# A nanobody against a DUF2116 family Zn-ribbon protein

The surface this nanobody covers is a patch of helix and adjoining loops, with a little strand, on a DUF2116 family Zn-ribbon domain-containing protein from Bacteroidales. It presents hydrophobic side chains alongside polar and charged ones.

Target sequence: MKNLEEESRGRCLECGDALPYGRSDMKFCCVSCKSRYHYVNGGYLKGLRLKTIGALDRNHEILESLLEKGVTSMNIPDLAQMGYRFDCITSYHKVRNHSEYRCFDLKYYMSESRIFGLSRVAAMKSPAKKG

Starting nanobody: QVQLQESGGGLVQAGGSLRLSCAASGTIEDALLVGWYRQAPGKEREFVAAIAGPNLIIYADSVKGRFTISRDNAKNTVYLQMNSLKPEDTAVYYCAVLLYDERTGPVLKYWGQGTQVTVSS

A model of the two together, with the target as the first chain:
């Protein structure tokens, strides 16, 4: 896949002026154009942020659905099959001999190939329905 | 679509080592899980090892301490280093990749063609 920043161009990506002769790896005619281009065209970072937030929301929905069914333990490959992304968590810390993971107000522990102890974080207020 | 191609299988004596490779035709960096499964004759396919997320590595109890999974995201390749091989490790080994596609919604599971590992006593 071709990355837009990898394209060699004879023109500045921001203003369209001709780039200095002989530098095919240059994308901007000056620092000001480079800065404005990345500021205005932050759509890459916005898209990345939205994907991450979406993954966190989906992870929470998955964990909530398990908790509603009384399921508090599951094999990691099975959880992945439900669409769970293990790199999208809101906090982590070690508790005794286990790693505790949190996705918003839900927590679980991990041991070898399973999650277990899925529950709502006790320090969180009971959810008043917020839309 | 992702195409997966395993390599590195073969015949080896008990106690020996093999290194399996799985080359993917596209990026696997955002995969929900990349891993290895195996199927011995007359048995169901069983989990061997996986990487979920950037550094969550899990192993089946039967291979823990003997097998090591790793990946090279730049090469879109997953590896399985198999040491201290036993006859009961004899199986066809399959690479698996789980992806989520927001447009279709379901988790998409891709399998390689498999590579035979035979461990002689």
């Amino acid at each position: 896949m071709k990355n837009l920043e990898e394209e060699s161009r004879g023109r500045c990506l921001e203003c369209g002026d001709a780039l200095p002769y002989g530098r095919s790896d240059m994308k901007f005619c000056c620092v000001s154009c480079k800065s404005r281009y990345h500021y205005v065209n932050g759509g890459y970072l916005k898209g990345l942020r939205l994907k991450t937030i979406g993954a966190l929301d989906r992870n929470h929905e998955i964990l909530e659905s398990l908790l509603e069914k009384g399921v508090t333990s599951m094999n990691i490959p099975d959880l992945a099959q439900m669409g769970y992304r293990f790199d999208c968590i809101t906090s982590y810390h070690k508790v005794r001999n286990h790693s505790e993971y949190r996705c918003f107000d839900l927590k679980y522990y991990m041991s070898e190939s399973r999650i277990f102890g899925l529950s709502r974080v006790a320090a969180m207020k009971s959810p008043a329905k917020k839309g | 679509q992702v195409q997966l191609q395993e390599s590195g299988g073969g015949l080896v004596q008990a106690g020996g080592s093999l290194r399996l490779s799985c080359a993917a035709s596209g990026t696997i960096e955002d995969a929900l899980l990349v891993g290895w499964y195996r199927q011995a004759p007359g048995k169901e396919r069983e989990f061997v090892a996986a990487i979920a997320g950037p550094n969550l590595i899990i192993y089946a109890d039967s291979v823990k301490g003997r097998f090591t999974i790793s990946r090279d995201n730049a090469k879109n390749t997953v590896y399985l280093q198999m040491n201290s091989l036993k006859p009961e490790d004899t199986a066809v080994y399959y690479c698996a990749v789980l992806l989520y596609d927001e447009r279709t919604g379901p988790v998409l599971k891709y399998w390689g063609q498999g590579t035979q590992v035979t461990v002689s006593s």

All structures here are computational predictions, and all outcomes are computed from their interfaces rather than measured. Numbering is sequential along each chain, without an antibody scheme. Each variant is built on and compared with the reference, the best design so far, which is initially the starting nanobody. Mutations are always in the binder.

## L33G, G53A and L56V

Binder L33 in CDR1 rests on target P77 and A80. In CDR2, G53 has no steady partner, while L56 lies against target I76, F86 and M110. The prediction for this trio is that binding is sharply down.

The variant cannot be placed reliably on the target. Shortening both leucines plausibly removes hydrophobic contact, though the three effects cannot be separated.

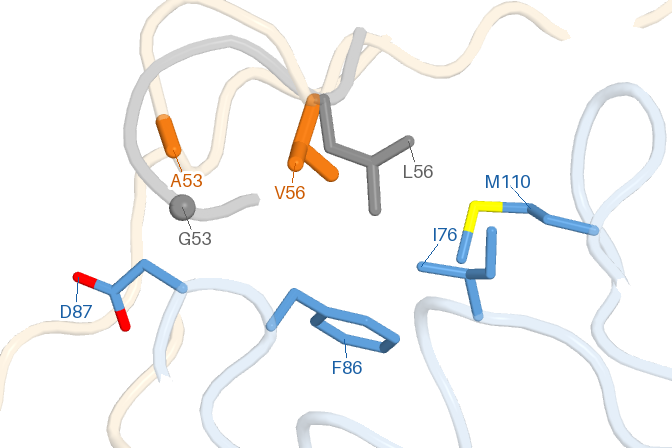
L56V and G53A are overlaid on the reference pose near target I76, F86, D87 and M110, with old side chains gray, new ones orange and target residues blue. These views use one predicted model apiece and draw its polar contacts as dashes; some don't hold up in repeat predictions, and the text doesn't count them.

## D30Y, L33Y and P54K

Binder D30 grazes target K51, L33 covers target P77 and A80, and P54 meets target D87. For these mutations, predicted binding is greatly weakened relative to the reference.

No dependable pose emerges. A tyrosine at 33 may be too large to sit against the helix, but either accompanying mutation could also contribute.

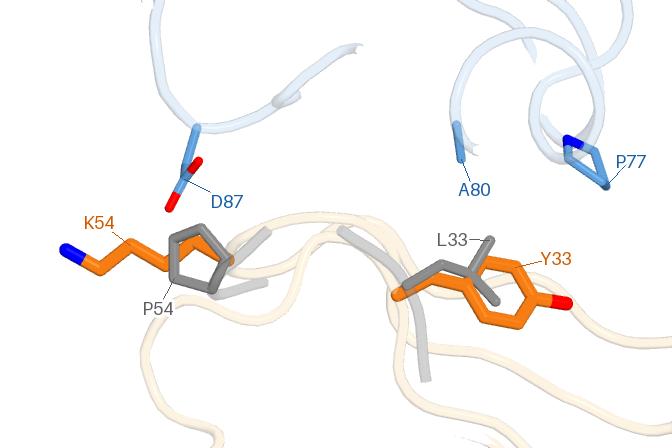
L33Y and P54K are shown with target P77, A80 and D87.

## L33V, G53Y and E102L

Here the helix contact at binder L33 changes along with unpartnered G53 and with E102 in CDR3, which forms a salt bridge to target R58. The combination is expected to lower affinity.

The new contacts are uncertain. Leucine cannot keep the salt bridge and valine has less reach than leucine, so there are several possible costs.

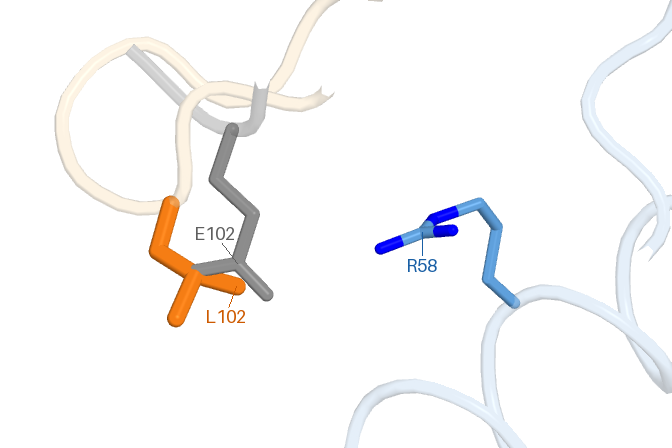
E102L is shown with target R58.

## L32M

Binder L32 lies against target G83 and R85, in the loop just beyond the helix. Placed in the reference, L32M appears unfavorable to predicted binding.

The model settles on no clear arrangement. Since methionine is also hydrophobic, this single mutation suggests that leucine's branched shape matters here.

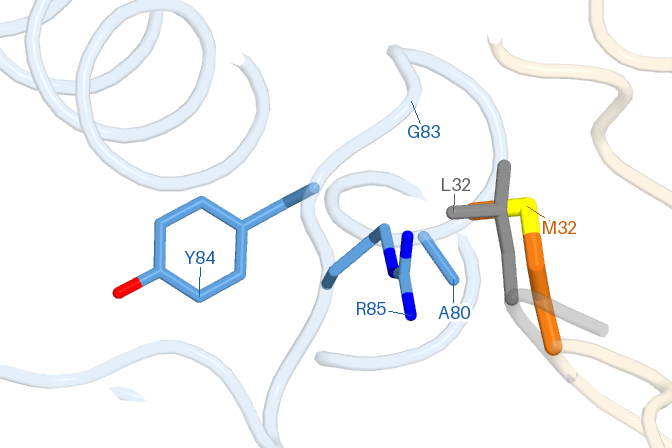
L32M is shown with target A80, G83, Y84 and R85.

## L98F

Binder L98 in CDR3 contacts target A80 and Q81. The call for L98F is that predicted binding is essentially flat.

The phenylalanine keeps target Q81 but gives up A80, and binder K109 now also leans on Q81. The position seems to have room for a ring without profiting from it, and the reference keeps leucine.

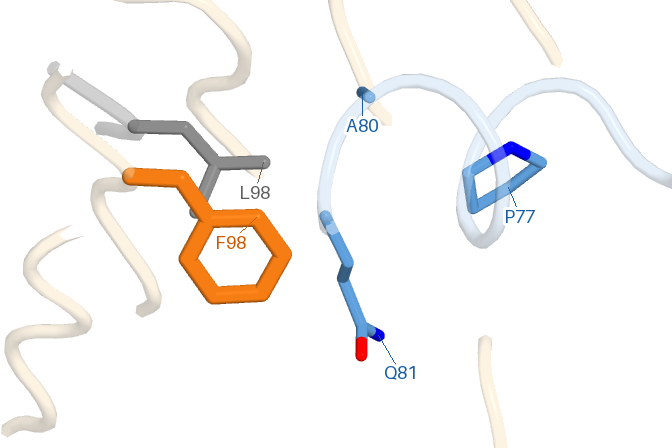
L98F is shown with target P77, A80 and Q81.

## A52L, I58F and Y59T

In CDR2, A52 touches target F86, I58 sits against target I76, P77 and S113, and Y59 just brushes that same serine. With these mutations, computed binding falls far below the reference.

There is no trustworthy pose to inspect. Enlarging both 52 and 58 may overfill the space around target I76 and F86, although neither is tested alone.

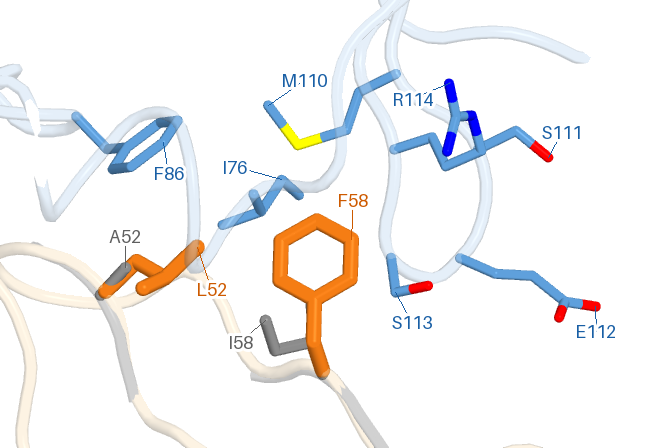
I58F and A52L are overlaid on the reference pose near target I76, F86, M110 and S113.

## I58L, Y100H and V107Q

Binder I58 contacts target I76, P77 and S113, while in CDR3, Y100 lies against target R58 and V107 against target Q81. Together the mutations are expected to lower affinity substantially.

The binder's placement is unresolved. Altered branching, a smaller ring and a new polar group could each disturb packing.

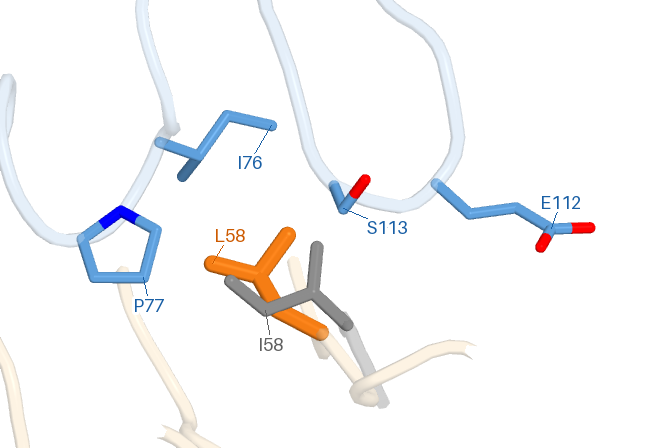
I58L is shown with target I76, P77, E112 and S113.

## L32Y

An aromatic ring replaces the binder leucine that rests on target G83 and R85. In the prediction, L32Y seems strongly unfavorable to binding.

The model offers no reliable contacts, but the loss belongs to this mutation alone. A long, rigid side chain may fit poorly against this loop.

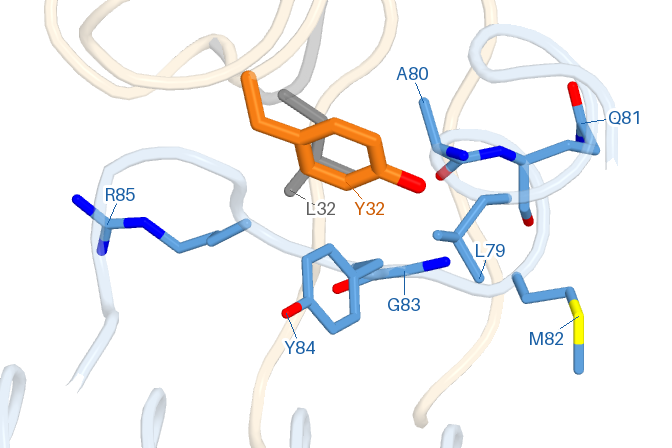
L32Y is overlaid on the reference pose beside target residues L79 through R85.

## G53Y, L56Y and E102S

Binder G53 makes no lasting contact, L56 meets target I76, F86 and M110, and E102 pairs with target R58. The call here is that predicted binding is down by a wide margin.

No convincing complex forms in the model. Two new rings may crowd CDR2, and serine lacks the charge for the salt bridge.

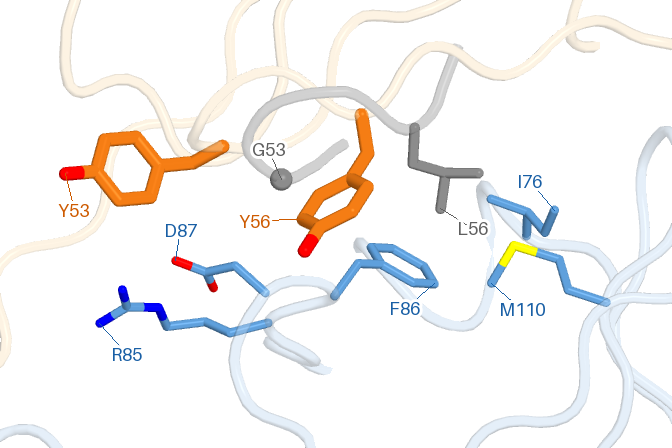
L56Y and G53Y are shown with target I76, R85, F86, D87 and M110.

## A52V, P106K and K109Q

Binder A52 touches target F86. In CDR3, P106 has no steady partner and K109 only skims target Q81. For this set, predicted binding is improved relative to the reference, and the variant becomes the new reference with all three mutations.

V52 reaches target I76 as well as F86, Q109 hydrogen bonds to target Q81, and K106 makes no consistent contact. Valine plausibly fills a small hydrophobic gap, while the glutamine amide suits its polar partner. No variant isolates these effects, so the credit stays with the set.

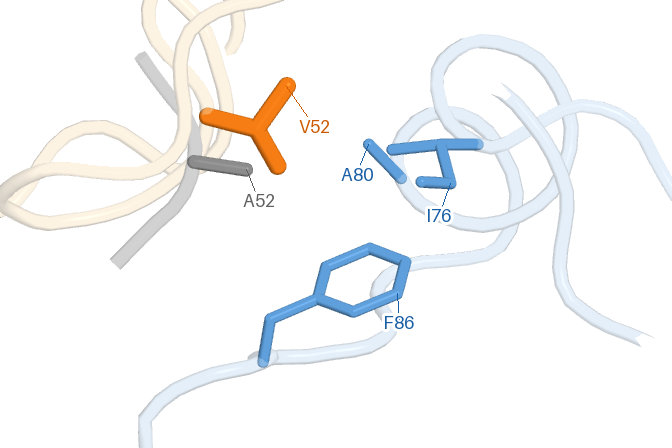
A52V is shown with target I76, A80 and F86.

## L32W, L56Y and Y100K

Binder L32 contacts target G83 and R85, and L56 contacts target I76, F86 and M110. In this reference, binder Y100 both lies against target R58 and hydrogen bonds to it. These mutations are expected to reduce affinity severely.

The pose is too uncertain to read. The result fits the earlier losses in variants with rings at 32 or 56, and lysine at 100 may also be repelled by target R58.

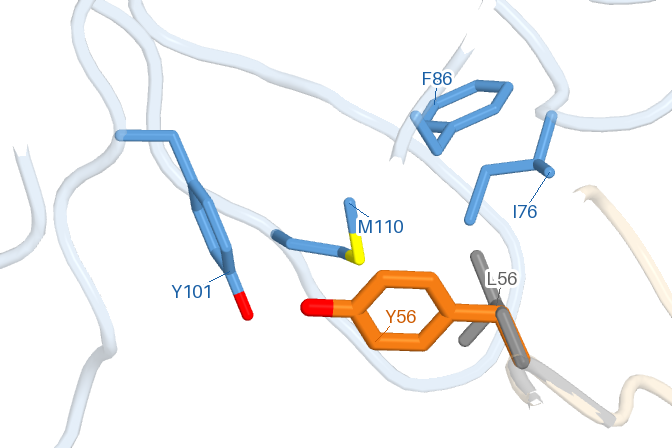
L56Y is overlaid on the reference pose near target I76, F86, Y101 and M110.

## L32Y revisited

Binder L32 still rests on target G83 and R85, now in a design carrying V52, K106 and Q109. Placed in this reference, L32Y again appears highly unfavorable to predicted binding.

This time the contacts are legible. Y32 touches target A80 and R85 and hydrogen bonds to the backbone of target Y84. Meanwhile, binder L33 loses target A80, V52 loses target I76, and P54 loses target D87. The ring seems to make its own contacts by displacing its neighbours from theirs.

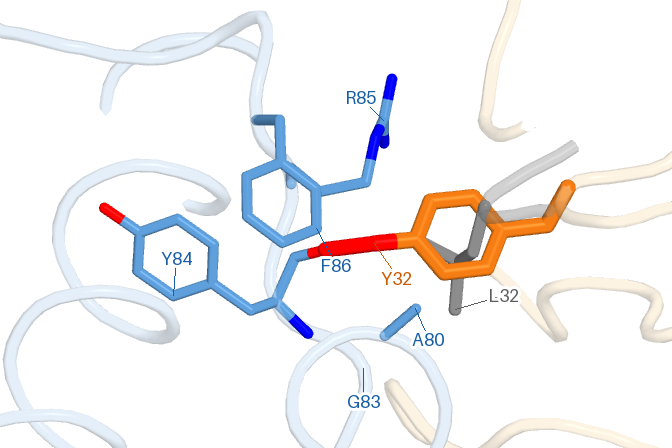
L32Y is shown with target A80, G83, Y84, R85 and F86.

## L32Q, L56V and Q109T

Binder L32 sits on target G83 and R85, L56 spans target I76, F86 and M110, and Q109 hydrogen bonds to target Q81. The prediction for these three is that binding is down.

Q32 hydrogen bonds to the backbone of target A80 and Y84, and T109 keeps the bond to target Q81. Binder Y100 gains target G83 and R85, but V56 only grazes target M110, and L33 loses target A80. The lost hydrophobic packing probably outweighs the additions, though no single mutation can be blamed.

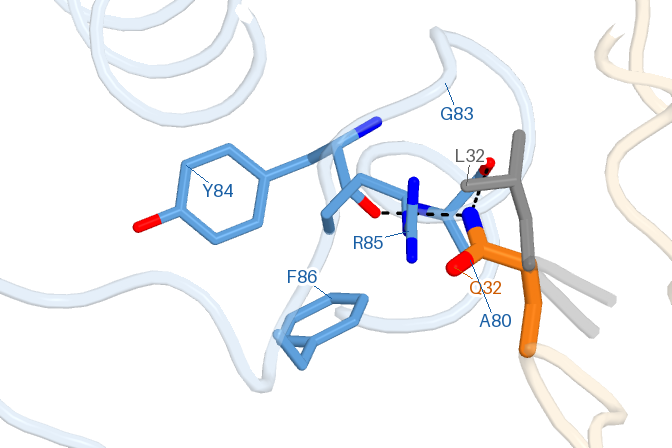
L32Q is shown with target A80, G83, Y84, R85 and F86.

## V107A

In the current reference, binder V107 makes only glancing contact with target Q81, M82 and G83. With V107A, computed binding is about unchanged.

Alanine settles against target Q81, while binder L98 picks up target A80 and Y100 picks up target R85. These added contacts bring no clear benefit, suggesting that little depends on the valine. The mutation is not carried forward.

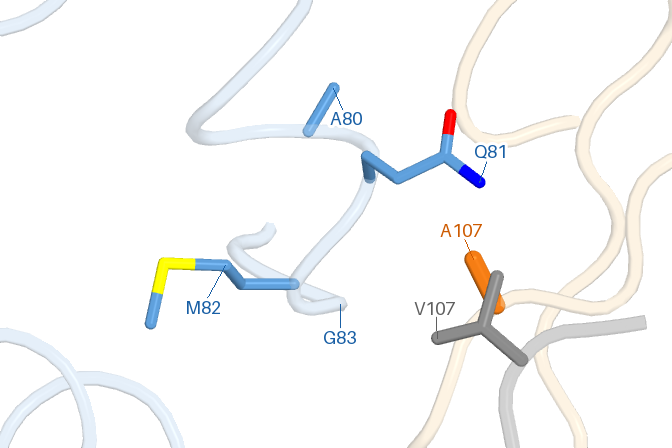
V107A is shown with target A80, Q81, M82 and G83.

## L98P

Binder L98, near the start of CDR3, rests against target Q81. L98P is expected to lower affinity greatly.

Proline scarcely reaches that glutamine, and the hydrogen bonds from binder Y100 to target R58 and from binder Q109 to target Q81 disappear. Since phenylalanine is tolerated here in the starting design, the likely problem is proline's constrained backbone and short reach, which may reshape CDR3.

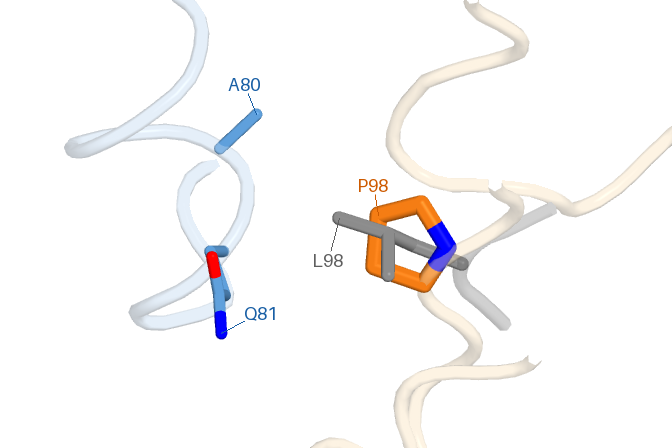
L98P is shown with target A80 and Q81.

## G105K

Binder G105 in CDR3 has no steady contact with the target. Placed in the reference, G105K seems favorable to predicted binding, and it is carried forward.

The lysine finds no stable partner either, and the hydrogen bonds from binder Y100 to target R58 and from binder Q109 to target Q81 are lost. The contacts do not explain this gain.

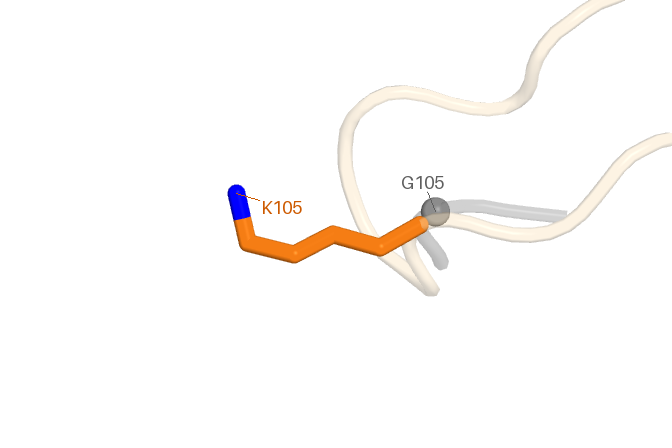
G105K is shown with no target residue close enough to be drawn.

## The resulting design and what the target wants

The best design overall carries A52V, G105K, P106K and K109Q: QVQLQESGGGLVQAGGSLRLSCAASGTIEDALLVGWYRQAPGKEREFVAAIVGPNLIIYADSVKGRFTISRDNAKNTVYLQMNSLKPEDTAVYYCAVLLYDERTKKVLQYWGQGTQVTVSS

Its predicted binding is far better than that of the starting nanobody, with moderate confidence in the modelled interface.

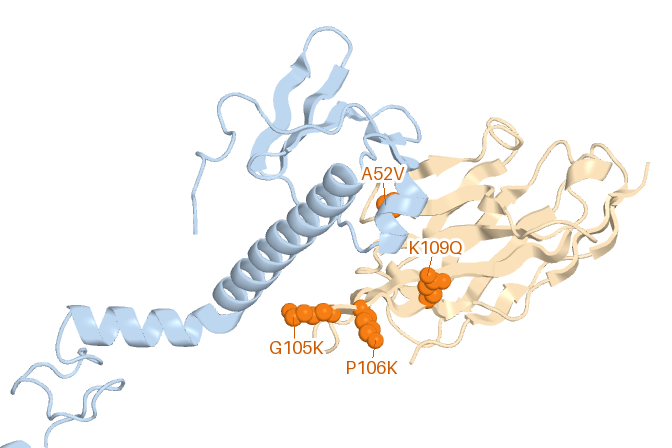
The whole final complex is shown with the target pale blue, the binder pale orange and the side chains of A52V, G105K, P106K and K109Q as orange spheres.

The predictions favor a closely fitted, largely aliphatic surface on CDR1 and CDR2. Binder V52, L56 and I58 together cover target I76, P77, F86 and M110. Binder L33 rests on target P77 and A80, with framework F47 also against that proline, and P54 meets target D87. The clearest preference is for leucine at binder position 32, against target G83 and R85, where methionine and tyrosine each lower predicted binding on their own. The preferences at 33, 52, 54, 56 and 58 are less certain because they come from combined mutations.

Around this core, the favored design keeps a salt bridge from framework K64 to target E112, the ring of Y100 against target R58, and L98 against target Q81. Parts of CDR3 are more permissive, accepting phenylalanine at 98 or alanine at 107. Lysine at 105 is favored without an evident contact, while K106 and Q109 are supported only as a set with V52.

The predictions argue against proline at 98, and against variants that put large rings into the CDR1 and CDR2 contact surface or shorten its leucines. They also favor preserving that packing over adding hydrogen bonds, since variants that gain such bonds at position 32 still lose predicted affinity.